# Substitutions in a minibinder against an SCP2 domain protein

The target was an SCP2 sterol-binding domain-containing protein from Marivivens.

Target sequence: MTFEDNVAIIRKGTERASLSDTLKFDCGDDGCIVLGPEGVATADAPADCTIRISTDNLSKLLHGKLNPMTGVMMGKLKVSGNPAVAMKLGQLISQSL

Starting binder sequence: SEAREILEELEEIERQGIFGYSAGIQLAFAYQFLEEEKLSPKIRKKVENLKKNFKNMSLLEILKVLIDILKEMA

A model of the two together, with the target as the first chain:
């Protein structure tokens, strides 16, 4: 899965969501995906919660193939900022696939 | 304290018994907090043991270990 494939999945998964907070997926050199009240953007901007994760691992997370908890223990992702923001959005994204 | 707040969130997950993505994110955050926090050598050893053994543990088992560690800190 490419970075752009992940962006498309996130846009589809959040089409019906009205969000007041921002969540960023920081994929390193591939770029950032920020989702919030204005929709989904690929800019590296400040966010209420940031998940640092590779493009491949983000694809797995979005498809329910990566457990966030064991992923952190394996060093595959890091959650910073307010984790409640990620909880509000992660379930909707996962279920939309 | 942050440790107590995290403990309260994990205890709520234990009471509900629902292990979705939401619970996974809270457990991930709790583990990261313990990885980055200044811990006594005894507590640090418990965190390292969890990191060594988590692949052989259920999510409920991991949750209970995290709760025990956080209680010892608080």
């Amino acid at each position: 899965m490419t970075f752009e494939d992940n962006v498309a999945i996130i846009r589809k998964g959040t089409e019906r969501a009205s969000l007041s907070d921002t969540l960023k997926f920081d994929c390193g050199d591939d770029g950032c995906i920020v989702l919030g009240p204005e929709g989904v953007a690929t800019a590296d901007a400040p966010a209420d919660c940031t998940i640092r994760i590779s493009t491949d691992n983000l694809s797995k997370l979005l498809h329910g193939k990566l457990n966030p908890m064991t992923g952190v223990m394996m060093g595959k992702l890091k959650v910073s900022g307010n984790p409640a923001v990620a909880m509000k959005l992660g379930q909707l994204i996962s279920q939309s696939l | 304290s942050e440790a107590r707040e995290i403990l309260e969130e994990l205890e709520e997950i234990e009471r509900q018994g629902i292990f979705g993505y939401s619970a996974g994110i809270q457990l991930a955050f709790a583990y990261q907090f313990l990885e980055e926090e200044k811990l006594s050598p005894k507590i640090r050893k418990k965190v390292e043991n969890l990191k060594k053994n988590f692949k052989n543990m259920s999510l409920l088992e991991i949750l209970k270990v995290l709760i025990d560690i956080l209680k010892e800190m608080a």

All structures and binding effects described here were computed rather than measured, and remain predictions however plausible they seem.

## Contacts around target M69 and P83

Trial 1 combined G24K and F54Y in the starting binder, where G24 grazed target P68 and M69, and F54 lay against target T70, M73 and M74. Predicted binding was stronger, and this design became the running best. K24 rested on target P68, while Y54 contacted target M69, T70 and M73 and hydrogen-bonded to T70. The binder also shifted, bringing its first helix onto target P83 and M87 at the expense of some second-helix contacts. Either substitution, or the shift, could have supplied the gain.

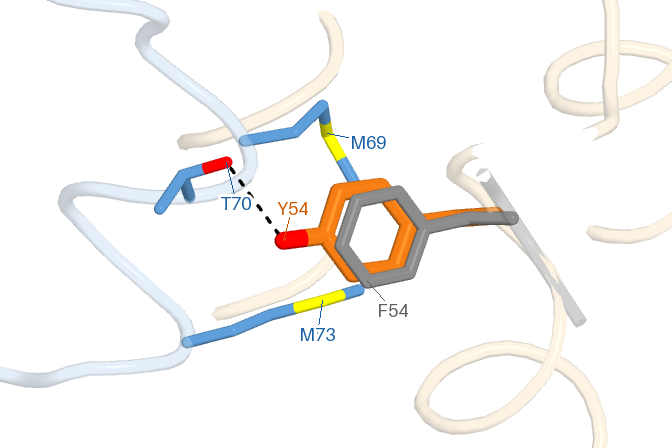
F54Y beside target M69, T70 and M73, with the old binder laid onto the new pose, the old side chain gray, the new one orange and target residues blue. Each close-up shows one of several predicted models, with close polar atoms joined by dashes; the text counts only contacts that most of the models share.

Trial 2 introduced I6Y, Q26D and E37Q. Binder I6 touched target P83 and M87, Q26 touched M87 and hydrogen-bonded to its backbone, and the loop residue E37 had no stable partner. The set was predicted to strengthen binding greatly and was carried forward. Y6 kept both neighbors, D26 stayed on M87 without the hydrogen bond, and Q37 remained unengaged. An aromatic ring may cover this nonpolar patch better, although no substitution was tested alone.

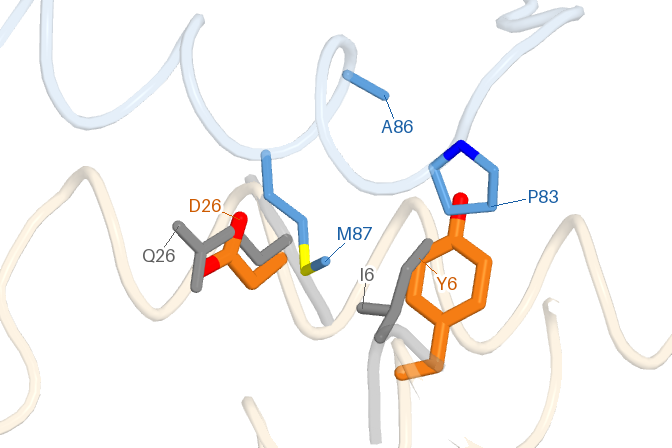
I6Y and Q26D near target P83, A86 and M87.

Trial 3 paired E2H with E36K. Binder E2 rested on target P83, and E36 brushed target K78 and V79. Predicted binding was weaker, so the running best was retained. H2 still met P83, and K36 hydrogen-bonded to the V79 backbone. Binder Q32 gained a bond to the backbone of target L77, while Y31 lost target M69. These mixed changes gave no clear cause.

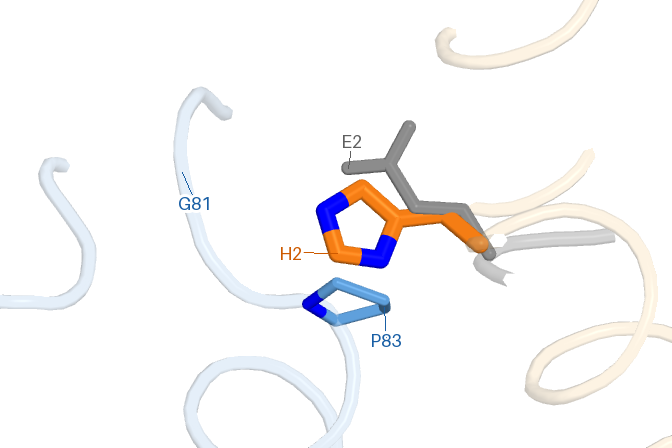
E2H next to target G81 and P83.

## The central helix and its neighbors

Trial 4 made L27W, Q32L and K51W. Binder L27 skimmed target M69, and K51 lay on target M73. Binder Q32 contacted target V72, K78 and V79, with a hydrogen bond to the V79 backbone. The combination was predicted to be severely damaging and was dropped. No reliable bound arrangement emerged. Leucine cannot make the glutamine's side-chain hydrogen bond, and two tryptophans may have crowded the interface.

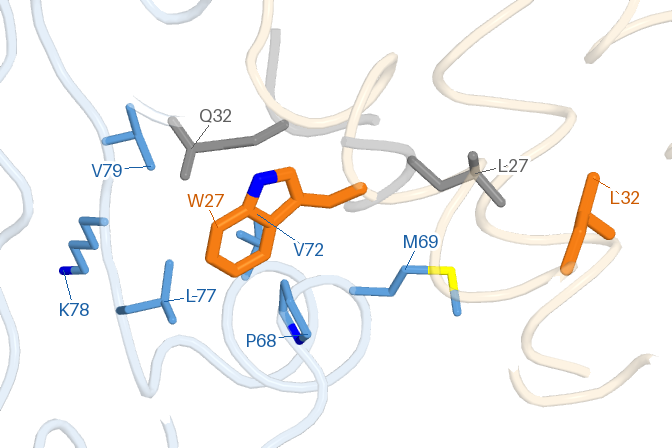
L27W and Q32L with target P68, M69, V72 and L77 to V79.

In trial 5, A28G and I62E replaced an alanine seated on target P68 and V72 and an isoleucine just reaching target M69. Predicted binding was far weaker, and neither was kept. The binder could not be placed with confidence. Glycine removes a packing methyl group and tends to loosen helices, while glutamate may have put a charge in nonpolar surroundings.

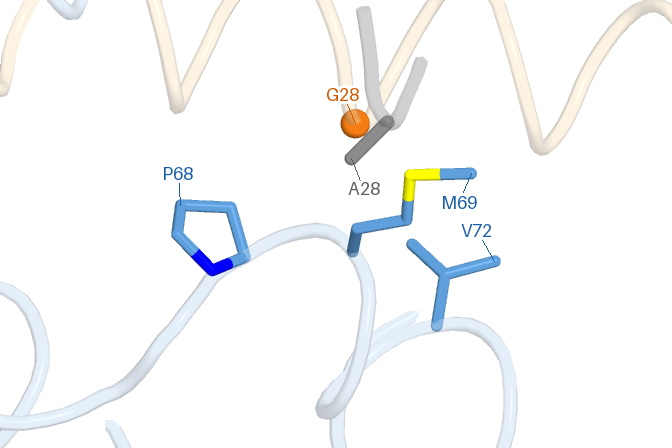
A28G facing target P68, M69 and V72.

Trial 6 tested Y6M and Q32V, replacing the ring on target P83 and M87 and the glutamine bonded to target V79. The pair was predicted to weaken binding sharply and was discarded. M6 contacted target A84 and M87, and both it and binder E2 were off P83. V32 touched target V72 and V79 but made no hydrogen bond. Uncovering P83 and losing that bond were both plausible causes.

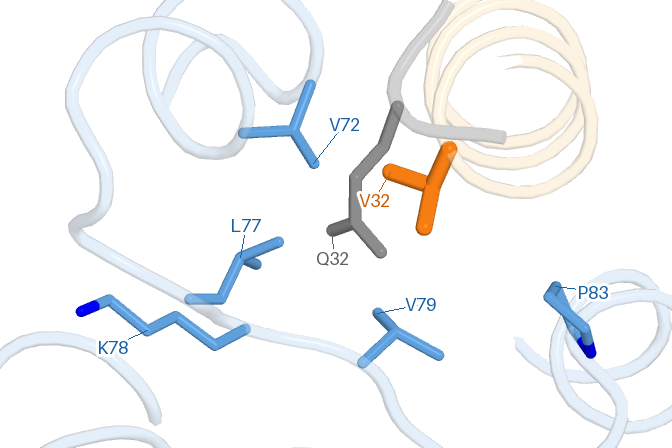
Q32V among target V72, L77, K78, V79 and P83.

Trial 7 made only Y54F, at a tyrosine lying on target M69 and M73. Predicted binding was much weaker, and tyrosine stayed. The complex was too uncertain for contacts to be read. Since only a hydroxyl was removed, that group appeared important, although its earlier bond to target T70 was not evident in the running best.

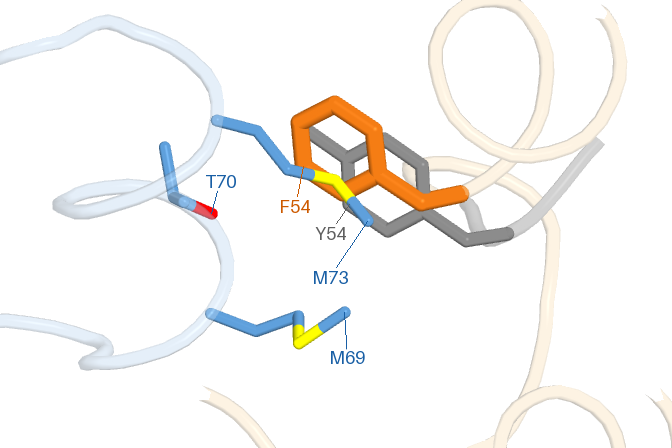
Y54F beside target M69, T70 and M73.

Trial 8 combined E5V, E9Q and A28V. Binder E5 lightly touched target N82 to A84 and M87, E9 lay on M87, and A28 sat against target P68 and V72. The set was predicted to be highly damaging and was not adopted. No dependable pose was found. Valine may be too bulky for the alanine's site, but the loss of two first-helix charges could also have mattered.

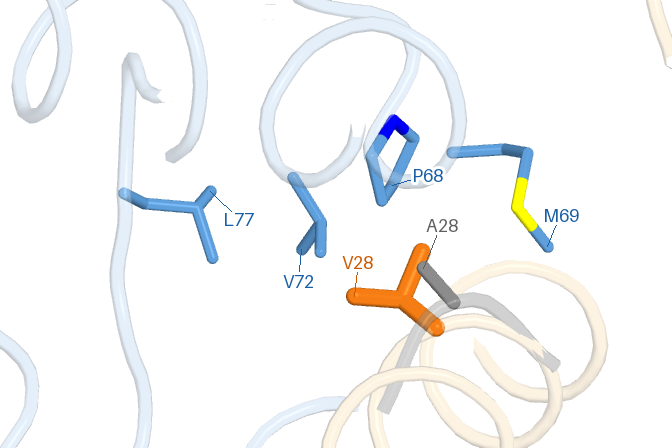
A28V facing target P68, M69, V72 and L77.

Trial 9 introduced D26Y, L27F and E36Y. Binder D26 rested on target M87, while L27 grazed target M69 and E36 grazed target K78 and V79. Predicted binding was far weaker, leaving the running best in place. Y26 and F27 kept the old contacts, and Y36 hydrogen-bonded to K78. Hydrogen bonds also appeared elsewhere, but binder Y21 lost target L66 and F29 lost target L77. The added bonds may not have offset the disturbed packing.

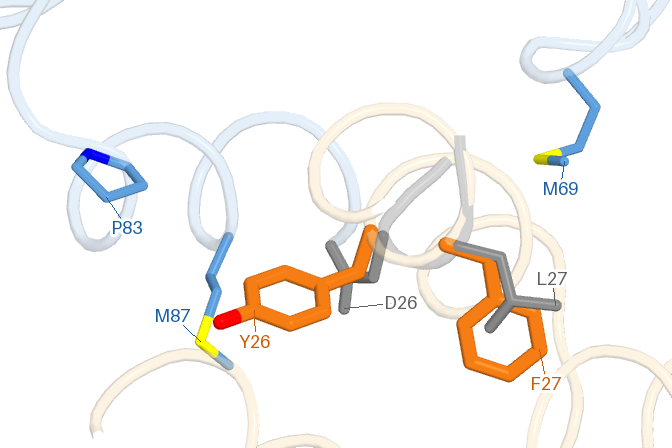
D26Y and L27F with target M69, P83 and M87.

Trial 10 made L27M alone, at the leucine bordering target M69. It was predicted to be advantageous and entered the running best. M27 also touched M69 only lightly, so the contacts did not explain the gain. A flexible, unbranched chain may fit this edge more easily than leucine or a ring.

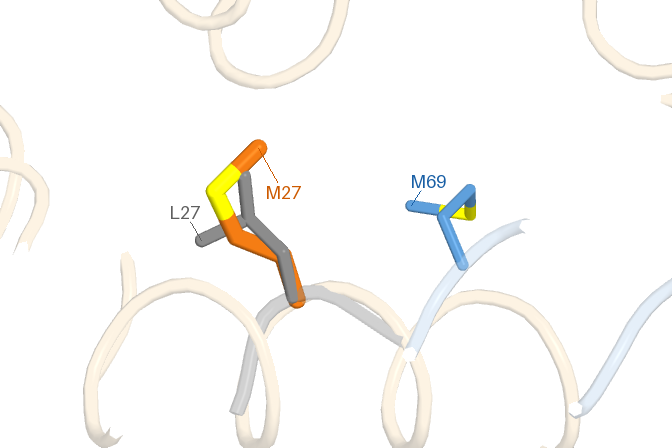
L27M next to target M69.

## The edges at target K78 and M73

Trial 11 tested E36K by itself, at a glutamate in marginal contact with target K78. The charge reversal was predicted to be tolerated, with no clear gain, and was not kept. K36 bonded to the backbone of target V79 and binder Q32 to that of target L77, while Y31 lost target V72. These changes may have balanced out. The result also suggested that E2H caused the loss in trial 3.

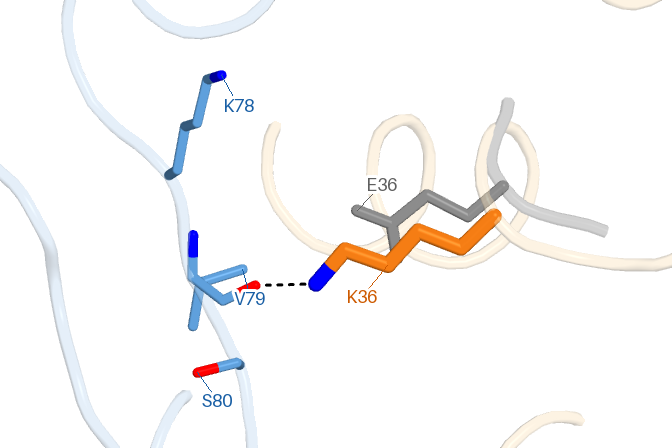
E36K near target K78, V79 and S80.

Trial 12 combined E36K, K51R and Y54F. Binder E36 brushed target K78, K51 lay on target M73, and Y54 covered target M69, T70 and M73. The trio was predicted to weaken binding greatly and was rejected. K36 only grazed target V79, R51 only grazed M73, and F54 exchanged M69 for target M74. Binder Y21 also lost target L66, and F29 lost target L77. Given trial 7, Y54F was the likeliest cause.

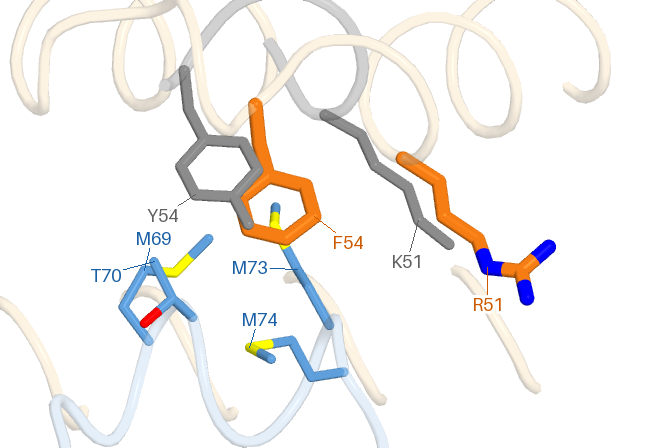
Y54F and K51R with target M69, T70, M73 and M74.

Trial 13 applied Y54F alone to the running best, whose tyrosine spanned target M69, T70 and M73. Predicted binding was again far weaker, and Y54 was retained. F54 held T70 and M73 but left M69, while binder E2 lost target P83 and F29 lost target I51. The hydroxyl may help position the ring, and through it the rest of the binder.

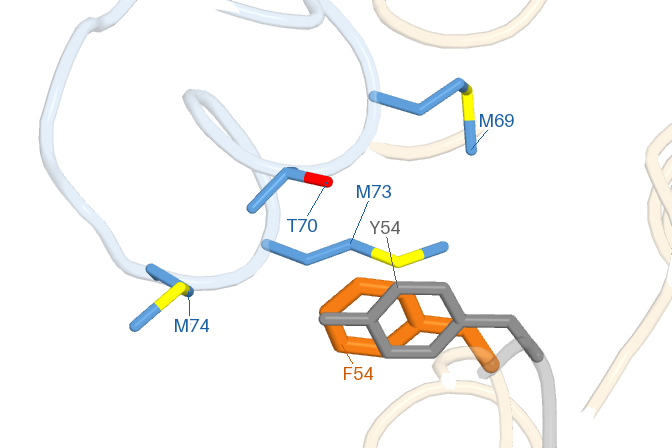
Y54F against target M69, T70, M73 and M74.

Trial 14 made K51R, at the lysine resting on target M73. Predicted binding was essentially unchanged, and lysine stayed. R51 made the same contact, probably because both residues offer methionine a long aliphatic stem.

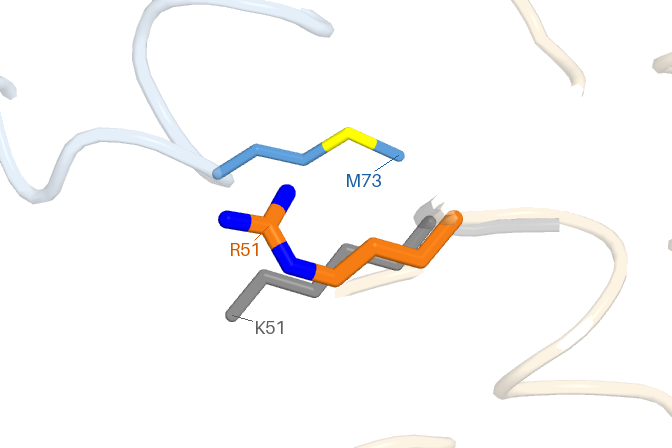
K51R beside target M73.

Trial 15 joined Y54F, at the ring on target M69, T70 and M73, with N56K, at a loop residue lacking any lasting target contact. This pair was predicted to be strongly damaging and was set aside. F54 again traded M69 for target M74, and K56 found no partner. The missing hydroxyl was probably enough to account for the loss.

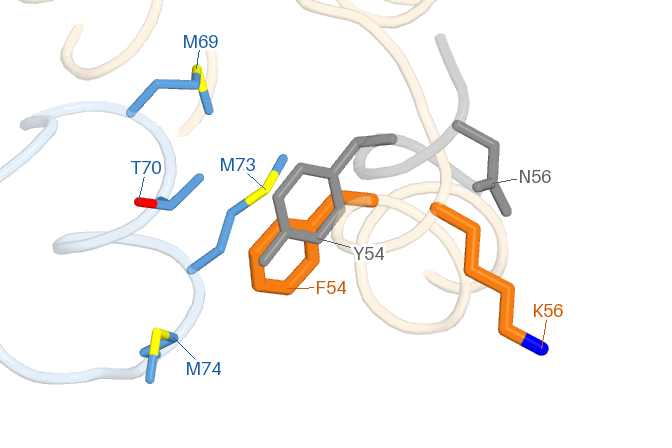
Y54F and N56K, shown with target M69, T70, M73 and M74.

In trial 16, E36N replaced the glutamate at the fringe of target K78. Predicted binding was much weaker, so glutamate remained. N36 merely brushed target V79, a change too small to explain the result. Because lysine was tolerated, negative charge seemed unnecessary. Asparagine is shorter and less favorable in helices than either residue, and may have unsettled the end of the second helix.

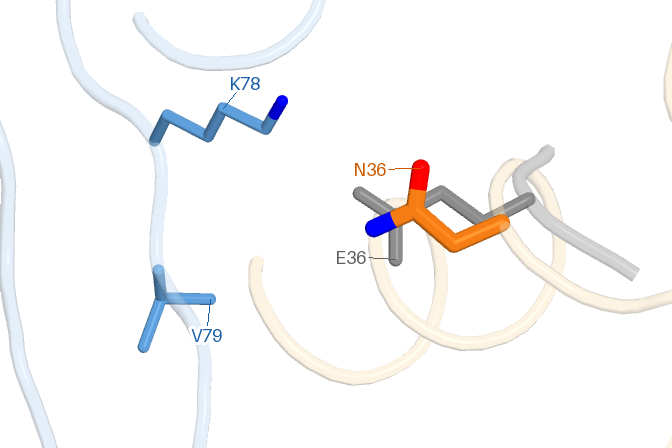
E36N near target K78 and V79.

Trial 17 paired E36K and K51R, at residues that respectively skimmed target K78 and lay on target M73. Together they were predicted to be tolerated without benefit, and the running best stood. K36 hydrogen-bonded to the backbone of target V79, and R51 added a backbone bond to its contact with M73. Such peripheral bonds may gain little because they compete with water.

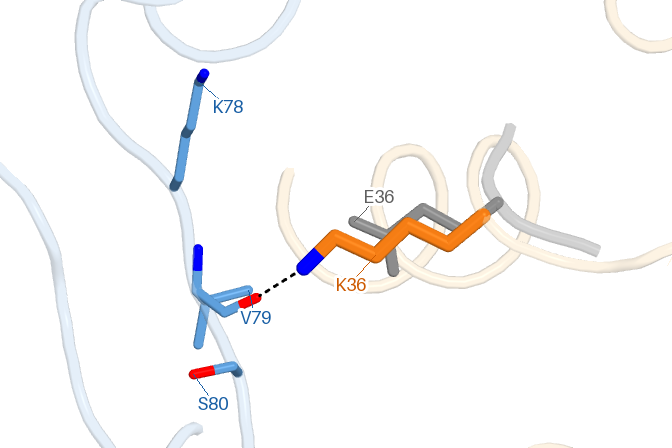
E36K alongside target K78, V79 and S80.

## The whole interface

The best design came from trial 10 and carried I6Y, G24K, Q26D, L27M, E37Q and F54Y. Its predicted binding was far stronger than that of the starting binder, and its interface was modelled with confidence.

Final binder sequence: SEAREYLEELEEIERQGIFGYSAKIDMAFAYQFLEEQKLSPKIRKKVENLKKNYKNMSLLEILKVLIDILKEMA

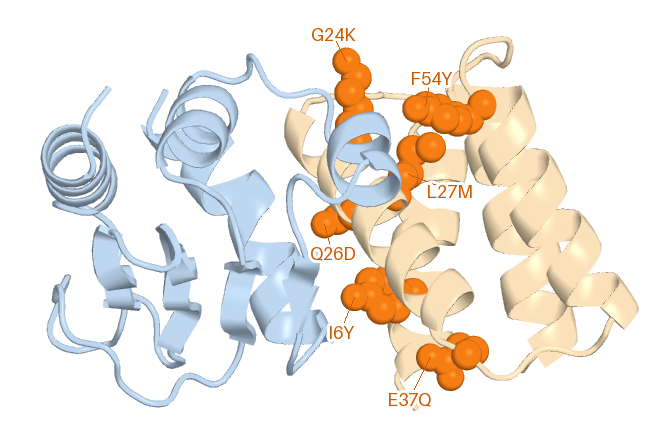
The final complex, with the target pale blue, the binder pale orange and side chains that differ from the start as orange spheres.

The predictions favored broad nonpolar coverage by the binder's second helix. Its aromatic Y21 lay among target L61, L66, P68 and I93, F29 among target I51, L77, V79, A86 and L89, and Y31 on target M69, V72 and M73, though none of the three was varied. The favored helix also had flexible methionine at 27, small alanine at 28, and glutamine at 32 bonding to the backbone of target V79. On the flanks, tyrosine at binder position 54 was the clearest preference, while a ring at 6 over target P83 was supported only by combined substitutions. Long charged side chains suited binder positions 36 (glutamate or lysine) and 51 (lysine or arginine).

The predictions argued directly against phenylalanine at 54 and asparagine at 36. With less certainty, they disfavored histidine at 2, aromatic bulk at 27, glycine or valine at 28, and nonpolar replacements at 32. Extra hydrogen bonds at the rim did not by themselves strengthen predicted binding.